# Designing a minibinder for a TauD/TfdA-like protein

The target is a bacterial TauD/TfdA-like domain-containing protein.

Target sequence: MEVSVSRHGFGAEIRGISTSQPLSDDELAALHDALVSHRAIVVHDLDEDVGWLRRLGRHFGPLVPHILDQYHHPETDEVSIIARNMDSPESRTTATPAGSFWHTDLTYKNEPSDAIFLYATHLPTQGGDTLVADLAAAYADLPKATKERIENLTATHRFGWNTGGGTPKLTDSQENAHPDVMHSVVRGHPMTGEKVLYVNPGYTMCINELPRIEGDALLNALFAHSLNEKYQHRHHWEKGMLLGLDNRATMHKAVNDYDEPRRMLRMIVGHTG

Starting binder sequence: MKKELEKRLEDAKDKFEFRVAAFKYSLENNKKKSTPKEFKELMKFYIKELKSVYKKIEKLEKELK

Here is the predicted structure of the unmutated complex.
């Protein structure tokens, strides 16, 4: 197993792994350390093996099934199939491609996601990249006055808030099961201690301690800052790639610029504490 | 004293840039999300805040002369 860190310090490239063999404890620890240290990992040259992928994801924590059963992989509910421009549950339940807005997974829950893994089974000939924003680096570079202003603020996160139709259409009962939740605008990463700017355009609705207009202006400033190209990284998909993202320190967006089939196996790692 | 004023000026310029970025973001992203009234109120807020910071920059620049 070979681990290469990007020149910019964001993301690690992993090579020399095969799905024909189980990962050793040392390899699993190295993958975990790479994700935590570098916020993203790309594992290259993997054959499609849903059982192997599931076992990898479970090493990071509990796997959260999709709320809609039709998204589940036939072999396990811990792996979801996300597919566009082909007959699929996603194409029937979302108006736009899933995740085609800036978000961190599950921030509308009291115990959000630690990580997400995506493995591409079908790719368009062009487009369909994934953009990732480094929210720990974004926080670190905030002006001191802004860090002081936001240190004790909280934000409300709402399921479906600003997703452009990129989240499933749910029944009224299912939507009512997603009450608004509050998180600190600034969070410490539980493994590194780094402060993270914990807001995202898709789910972060308002700043609780500020008047509406002032809070909206502050959120928009934080979004604009975190989306500066300095903190963004473009993941270009190739066959055999597994992308892992640390949801405790990043947000991401699926770029909606293709009209050919695109299909991913997705695992959402739940909160581990 | 001159170093303190230079730092305050740089901080004010950074604050201005931060608010300009927020204004641009809102123009590009909030039209569809907000009612026309809410959007106008947000734009008025940005204009007020940018004017305030700009006046502070002018004052500090004069003090440094």
């Amino acid at each position: 197993m070979e681990v290469s860190v990007s020149r910019h310090g964001f993301g690690a490239e992993i090579r020399g792994i095969s799905t024909s063999q189980p990962l050793s404890d040392d390899e699993l620890a190295a993958l975990h350390d790479a994700l935590v240290s570098h916020r993203a990992i790309v594992v290259h040259d993997l054959d499609e093996d849903v059982g192997w992928l599931r076992r990898l994801g479970r090493h990071f924590g509990p796997l959260v099934p999709h709320i809609l059963d039709q998204y589940h992989h036939p072999e396990t509910d811990e792996v979801s199939i996300i597919a566009r421009n082909m007959d699929s549950p996603e194409s029937r339940t979302t108006a736009t491609p899933a995740g085609s807005f800036w978000h961190t997974d599950l921030t509308y829950k009291n115990e959000p996601s630690d990580a997400i893994f995506l493995y591409a089974t079908h790719l368009p000939t062009q487009g369909g990249d994934t953009l990732v924003a480094d929210l720990a680096a974004a926080y670190a570079d905030l002006p001191k006055a802004t860090k002081e202003r936001i240190e004790n603020l909280t934000a409300t996160h709402r399921f479906g808030w600003n997703t452009g139709g990129g989240t499933p259409k749910l029944t009224d009962s299912q939507e009512n099961a997603h009450p608004d939740v509050m998180h600190s605008v600034v969070r410490g990463h539980p493994m590194t201690g780094e402060k993270v700017l914990y807001v995202n355009p898709g789910y972060t609705m308002c700043i609780n301690e500020l008047p509406r207009i002032e809070g909206d202006a502050l959120l928009n400033a934080l979004f604009a800052h975190s989306l500066n190209e300095k903190y963004q990284h473009r993941h270009h998909w190739e066959k055999g790639m597994l992308l892992g993202l640390d949801n405790r320190a990043t947000m991401h967006k699926a770029v909606n610029d293709y009209d050919e089939p695109r299909r991913m196996l997705r695992m959402i790692v739940g909160h581990t504490g | 004293m001159k170093k303190e004023l230079e730092k305050r000026l740089e901080d004010a310029k950074d604050k201005f840039e931060f608010r300009v970025a927020a204004f641009k973001y809102s123009l590009e992203n909030n039209k569809k999300k907000s009612t026309p009234k809410e959007f106008k109120e947000l734009m008025k807020f940005y204009i007020k805040e940018l004017k305030s910071v700009y006046k502070k920059i002018e004052k500090l620049e004069k003090e440094l002369k």

All structures and binding effects described here are computed, and none has been measured.

## The aromatic residues of binder helix 1 and the side of helix 2

Step 1 makes the binder mutations F18Y and L42I, and predicted affinity is far lower than for the starting design, which remains the reference (the best design so far). In that design, F18 on helix 1 lies against target L142, P143, T146, A221 and H225, while L42 on helix 2 rests on target A217. The mutant cannot be placed reliably on the target, so its contacts are unknown. A hydroxyl in a largely nonpolar site or a β-branched side chain in the helix could each be costly, and this step cannot separate them.

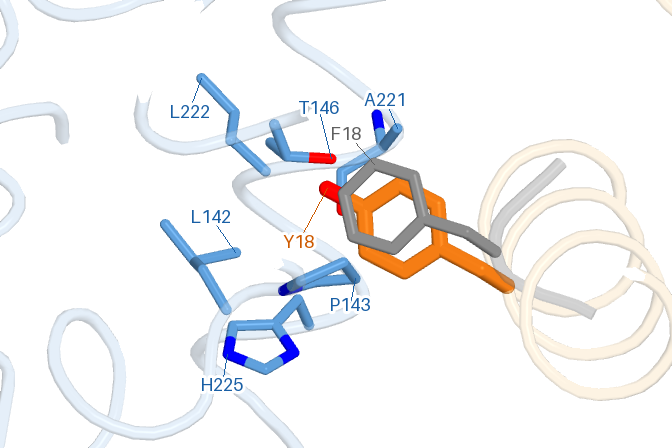
F18Y beside target L142, P143, T146, A221, L222 and H225, with the old side chain in gray, the new one in orange and target residues in blue. Each close-up shows one of several predicted models, with close polar atoms joined by dashes; the text follows the consensus of the predictions, so the two can differ.

In step 2, K40R leaves predicted affinity essentially unchanged. Neither lysine nor arginine at this helix 2 position keeps a contact with the target, and the charge is the same. The reference keeps K40.

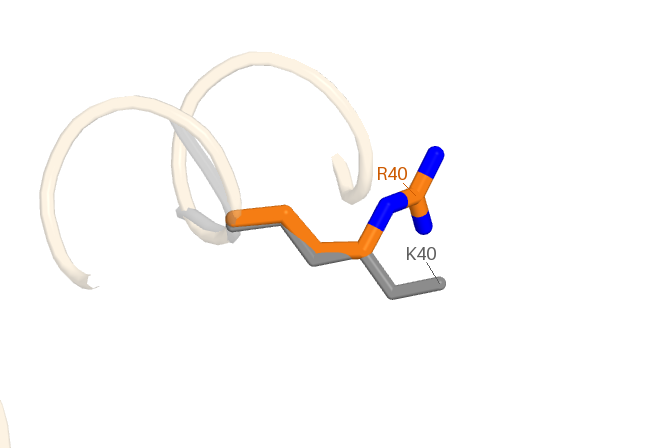
K40R, with no target residue near enough to be drawn.

Y25F, in step 3, is expected to reduce affinity and is not kept. Both rings sit against target N220, F223 and A224, so the local contacts do not explain the loss. A salt bridge between binder E38 and target R212 disappears elsewhere, which may mean that removing the hydroxyl shifts how the binder sits.

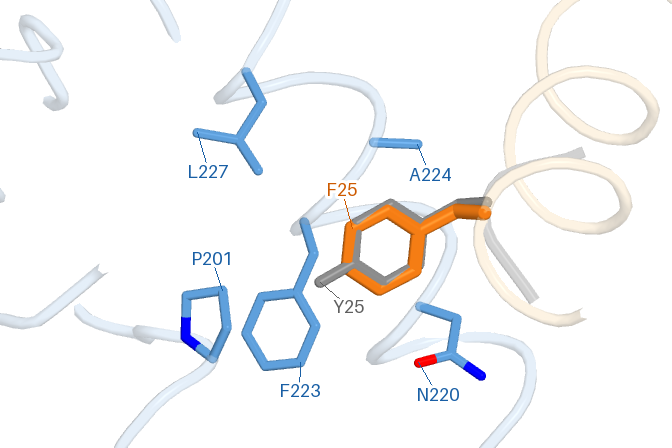
Y25F among target P201, N220, F223, A224 and L227.

## Binder helix 2 and the target helix from I213 to N220

Step 4 introduces Y46F, and predicted affinity is higher. The tyrosine touches target A217 and hydrogen-bonds to target N220. Phenylalanine keeps the first contact and gives up the second, while binder L42 gains a contact with target D216. Since binder S26 and N30 already hydrogen-bond to N220, the hydroxyl may be dispensable, and its removal may let helix 2 settle more closely. The Y46F design becomes the reference.

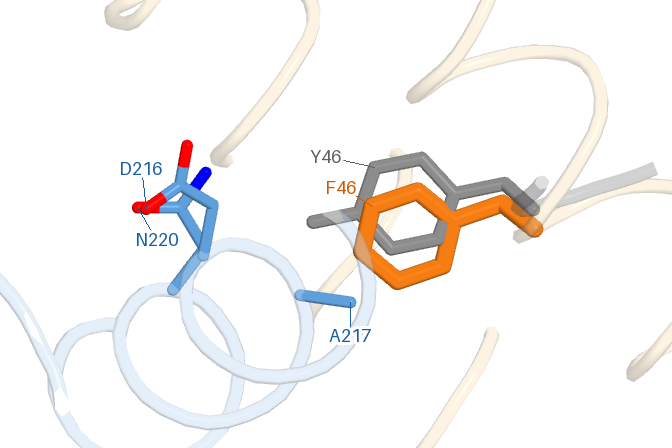
Y46F next to target D216, A217 and N220.

Step 5 pairs A22G with F45Y, a combination expected to enhance affinity. A22 on helix 1 rests on target A221, whereas glycine only grazes N220, A221 and A224. On helix 2, Y45 covers target I213, E214 and A217 just as F45 does, and binder F18 now also reaches target L222. Glycine usually destabilizes a helix, but here the missing methyl may let the helices approach each other. The tyrosine hydroxyl could also suit the polar surroundings of E214. Neither mutation is tested alone, and both enter the reference.

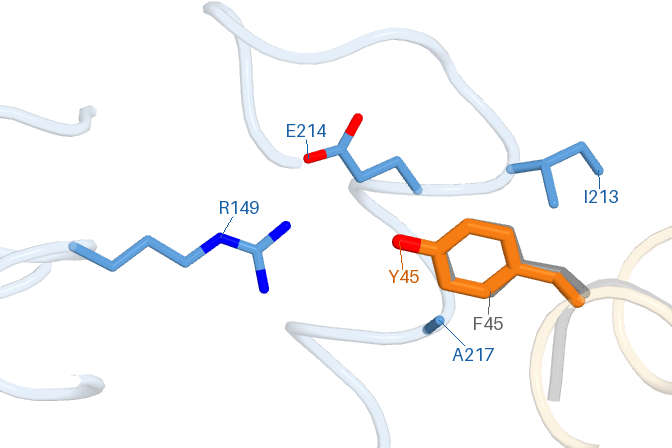
F45Y near target R149, I213, E214 and A217.

With Y45K and F46L in step 6, predicted affinity is much lower, and the reference stands. Lysine still touches target I213 and E214 but no longer reaches A217. L46 stays on A217, and binder L42 picks up target I213. A flat ring can cover the small, nonpolar A217 more broadly than these side chains can, so the loss of both aromatics is a plausible cause, though the share of each is unknown.

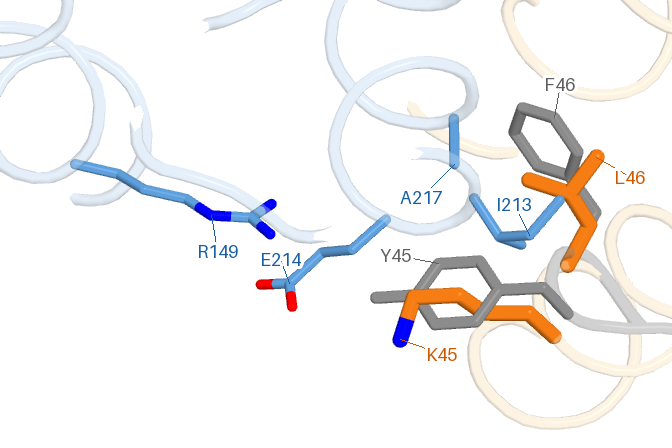
Y45K and F46L facing target R149, I213, E214 and A217.

E41A, in step 7, makes no appreciable difference to predicted affinity. Alanine touches target I213 as the glutamate does, which suggests that the carboxylate contributes little against this nonpolar side chain. E41 stays in the reference.

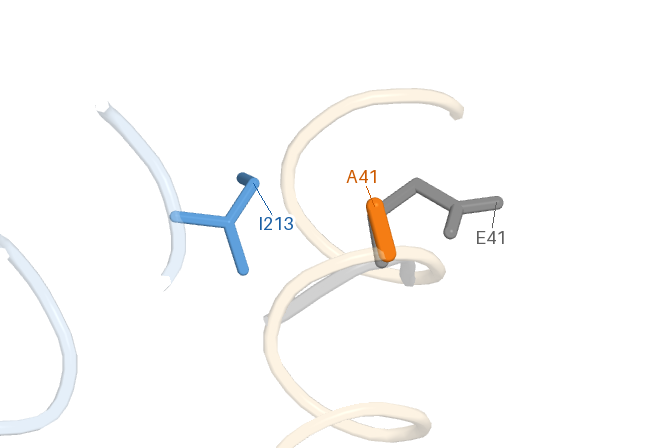
E41A beside target I213.

Step 8 tries L42Q, which is expected to reduce affinity. Leucine fits against target D216 and A217, while glutamine only brushes I213 and D216. The hydrogen bond from binder N30 to target N220 is also lost, as is the contact of binder E41 with I213. A polar amide seems a poor substitute for leucine's nonpolar bulk, and the loosening appears to spread to both binder helices. L42 is retained.

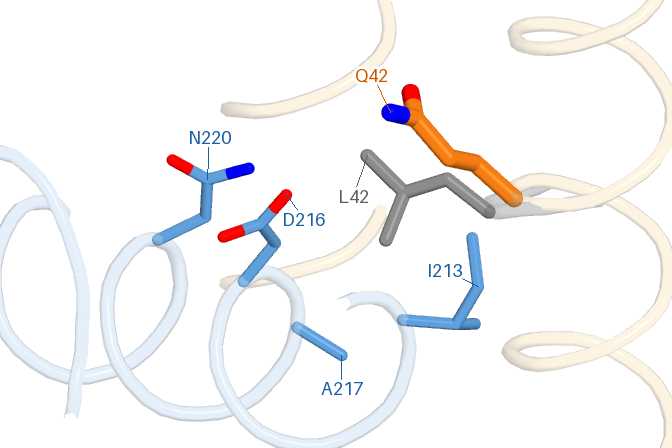
L42Q with target I213, D216, A217 and N220.

Predicted affinity is far lower in step 9, which combines L42V and Y45R. The shorter valine has no lasting contact with the target. Arginine forms a salt bridge with target E214 but gives up I213 and A217. Binder F46 also leaves A217, and binder S26 touches target N220 without hydrogen-bonding to it. The new charge pair apparently cannot make up for so much lost packing, and both mutations are dropped.

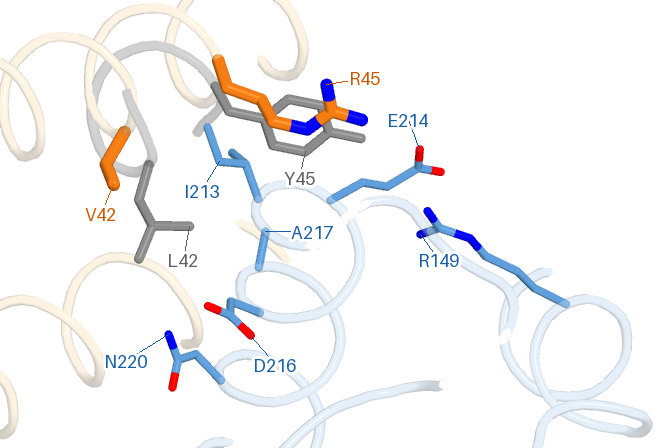
Y45R and L42V opposite target R149, I213, E214, D216, A217 and N220.

Step 10 swaps amide and acid at two positions, N30D and E41Q, and predicted affinity stays about level. D30 on helix 1 still hydrogen-bonds to target N220, whose amide can donate to either side chain. Q41 touches target I213 as before. With the contacts preserved, the charges seem to matter little, and the reference is unchanged.

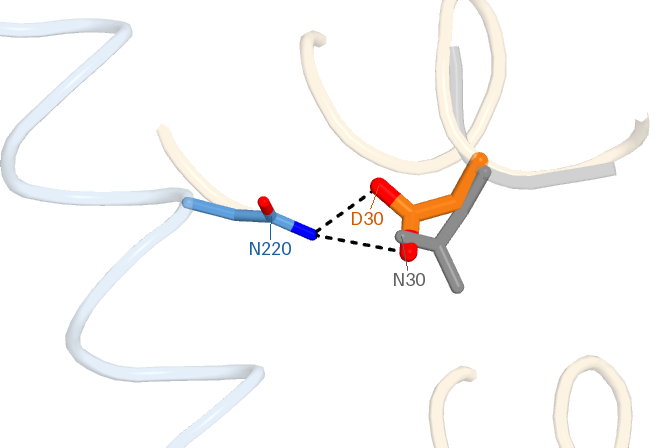
N30D next to target N220.

## Binder F18 and the periphery of the interface

Step 11 combines F18W with Y25F and is expected to reduce affinity sharply. In the reference, F18 fills a site formed by target L142, P143, T146, L218, A221, L222 and H225. Tryptophan keeps the helical part of that site but loses the loop residues L142 and P143, perhaps because the larger ring cannot seat the same way. F25 keeps the tyrosine's contacts with target N220, F223 and A224. Because Y25F is unfavorable on its own in step 3, the drop cannot be assigned to tryptophan alone. Neither mutation is kept.

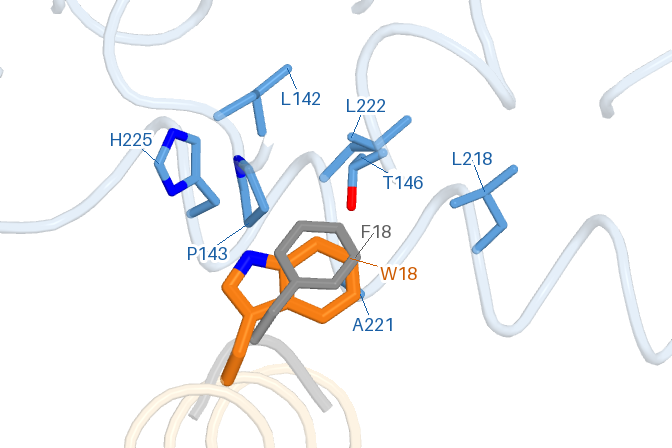
F18W in the site formed by target L142, P143, T146, L218, A221, L222 and H225.

For E17A and E41A in step 12, predicted affinity is about the same as for the reference, which stays in place. Position 17 has no stable target contact with either side chain, and A41 again touches target I213. Neither negative charge appears important to the interface.

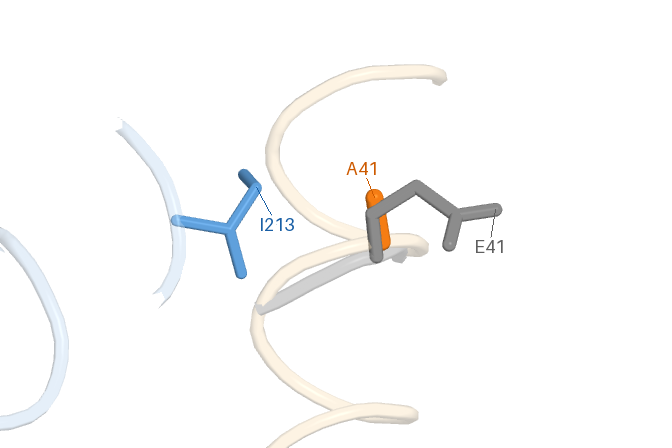
E41A and the neighboring target residue I213.

Step 13 makes F18W together with F46L, and predicted affinity is lower. This time tryptophan holds only target T146 and A221 out of the broad site that phenylalanine occupies. L46 remains on target A217, and binder L42 gains target I213, as in step 6. The poorer fit at position 18 is a likely contributor, although the smaller side chain at 46 may also play a part. The reference keeps both phenylalanines.

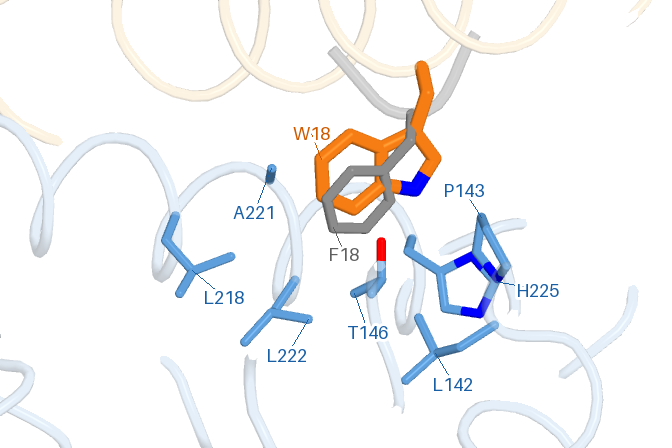
F18W near target L142, P143, T146, L218, A221, L222 and H225.

K32E and M43I, in step 14, are expected to leave affinity much as it is. Neither position engages the target before or after mutation, which probably explains why even a charge reversal is tolerated. These mutations are not carried forward.

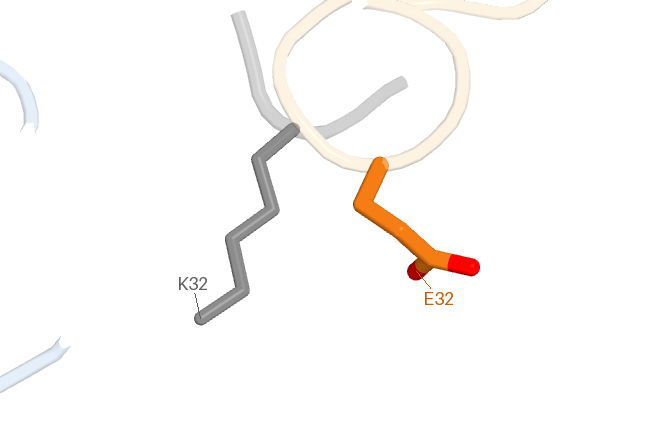
K32E, with no target residue within drawing range.

## Around target D216, N220 and P143

In step 15, S26N with L42A is expected to reduce affinity. Asparagine keeps serine's hydrogen bond to target N220 and adds packing there, and binder K33 gains a hydrogen bond to the target loop residue N162. A42, however, no longer reaches target D216 or A217, and binder F46 loses A217 too. This resembles the result with valine in step 9 and suggests that L42 helps hold its neighbors against the target. The added polar contact does not appear to compensate, and the reference stands.

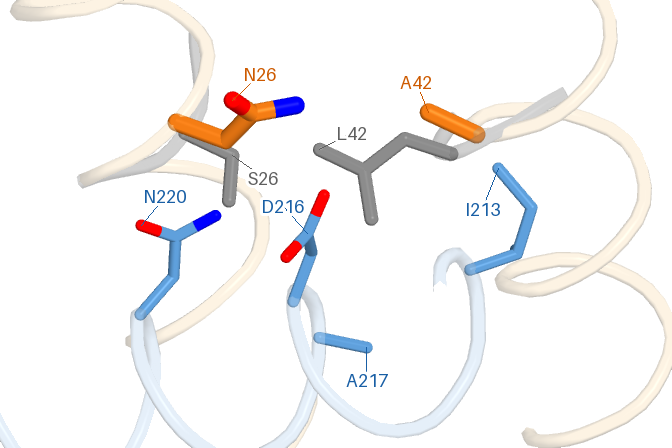
L42A and S26N alongside target I213, D216, A217 and N220.

Step 16 brings in K15L and E38H, and predicted affinity is higher. K15 on helix 1 has no consistent target contact, while leucine lightly touches target P143, A145 and T146, beside the F18 site. On helix 2, E38 only skims target I213, whereas histidine lies against it and hydrogen-bonds to target D216. Extra nonpolar cover at one end of the interface could help, as could a hydrogen-bond donor in place of an acid near D216. Both mutations join the reference.

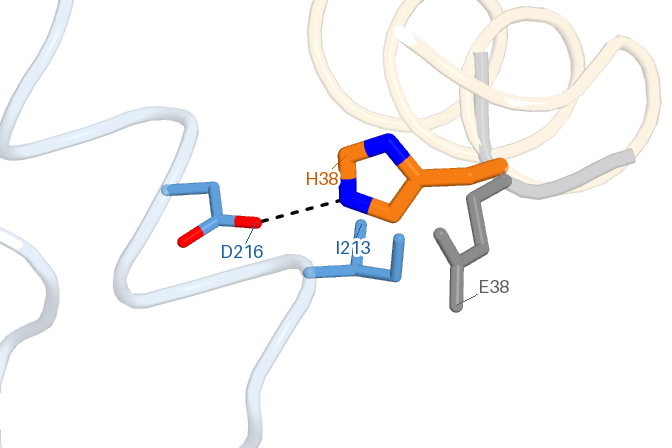
E38H beside target I213 and D216.

Step 17 applies the reversion H38E along with E41A, and predicted affinity hardly changes. E38 returns to a glancing contact with target I213, without the hydrogen bond to D216, and A41 still touches I213. Since E41A is neutral in step 7, this suggests that histidine is not essential and that K15L may account for more of the gain in step 16, though K15L is never tested alone. The reference keeps H38 and E41.

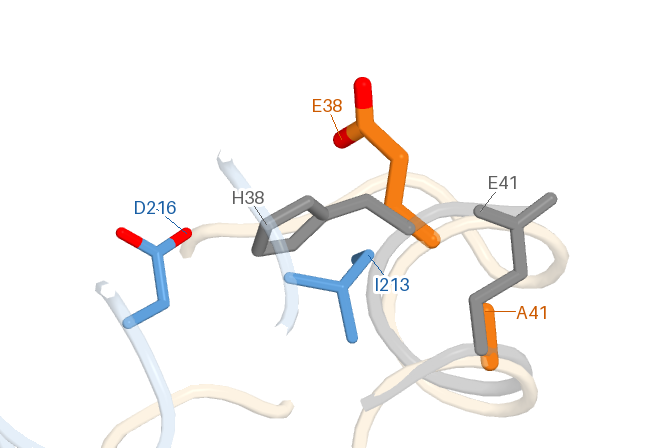
H38E and E41A near target I213 and D216.

## What the target wants from a binder

The best design overall comes from step 16 and carries K15L, A22G, E38H, F45Y and Y46F. Its predicted affinity is far higher than that of the starting design, and its interface is modelled with confidence.

Final binder sequence: MKKELEKRLEDAKDLFEFRVAGFKYSLENNKKKSTPKHFKELMKYFIKELKSVYKKIEKLEKELK

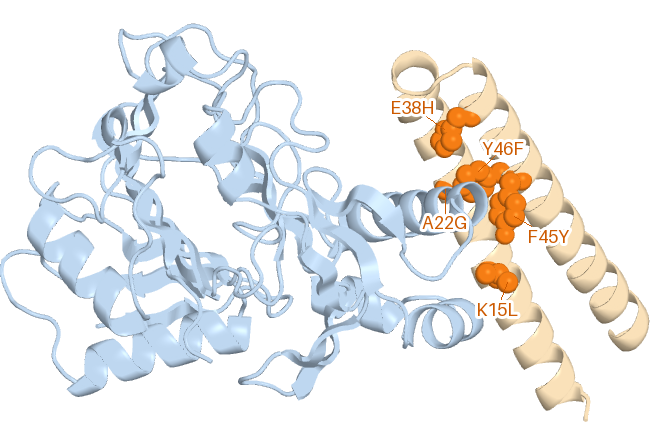
The final complex, with the target in pale blue, the binder in pale orange and the side chains that differ from the start as orange spheres.

The predictions favor a binder that lays two helices along the target helix from I213 to H225. On binder helix 1, they favor phenylalanine at 18, in the site between that helix and target L142, P143 and T146. They also favor tyrosine over phenylalanine at 25, against target F223 and A224. Small polar side chains at 26 and 30 hydrogen-bond to target N220, with aspartate apparently as acceptable as asparagine at 30. Leucine at 15 and glycine at 22 belong to favorable pairs of mutations, so their individual value is less certain.

On binder helix 2, the predictions favor nonpolar cover over target A217, supplied by leucine at 42, an aromatic ring at 45 and phenylalanine rather than tyrosine at 46. Histidine at 38 can hydrogen-bond to target D216 but seems optional. Positions 17, 32, 40, 41 and 43 tolerate the substitutions tried.

The predictions argue against a polar or shortened side chain at 42. Designs with tyrosine or tryptophan at 18, lysine or arginine at 45, or leucine at 46 also have lower predicted affinity, although each of these is tried only alongside another mutation. Across these steps, a new hydrogen bond or salt bridge is not expected to repay the loss of close nonpolar packing.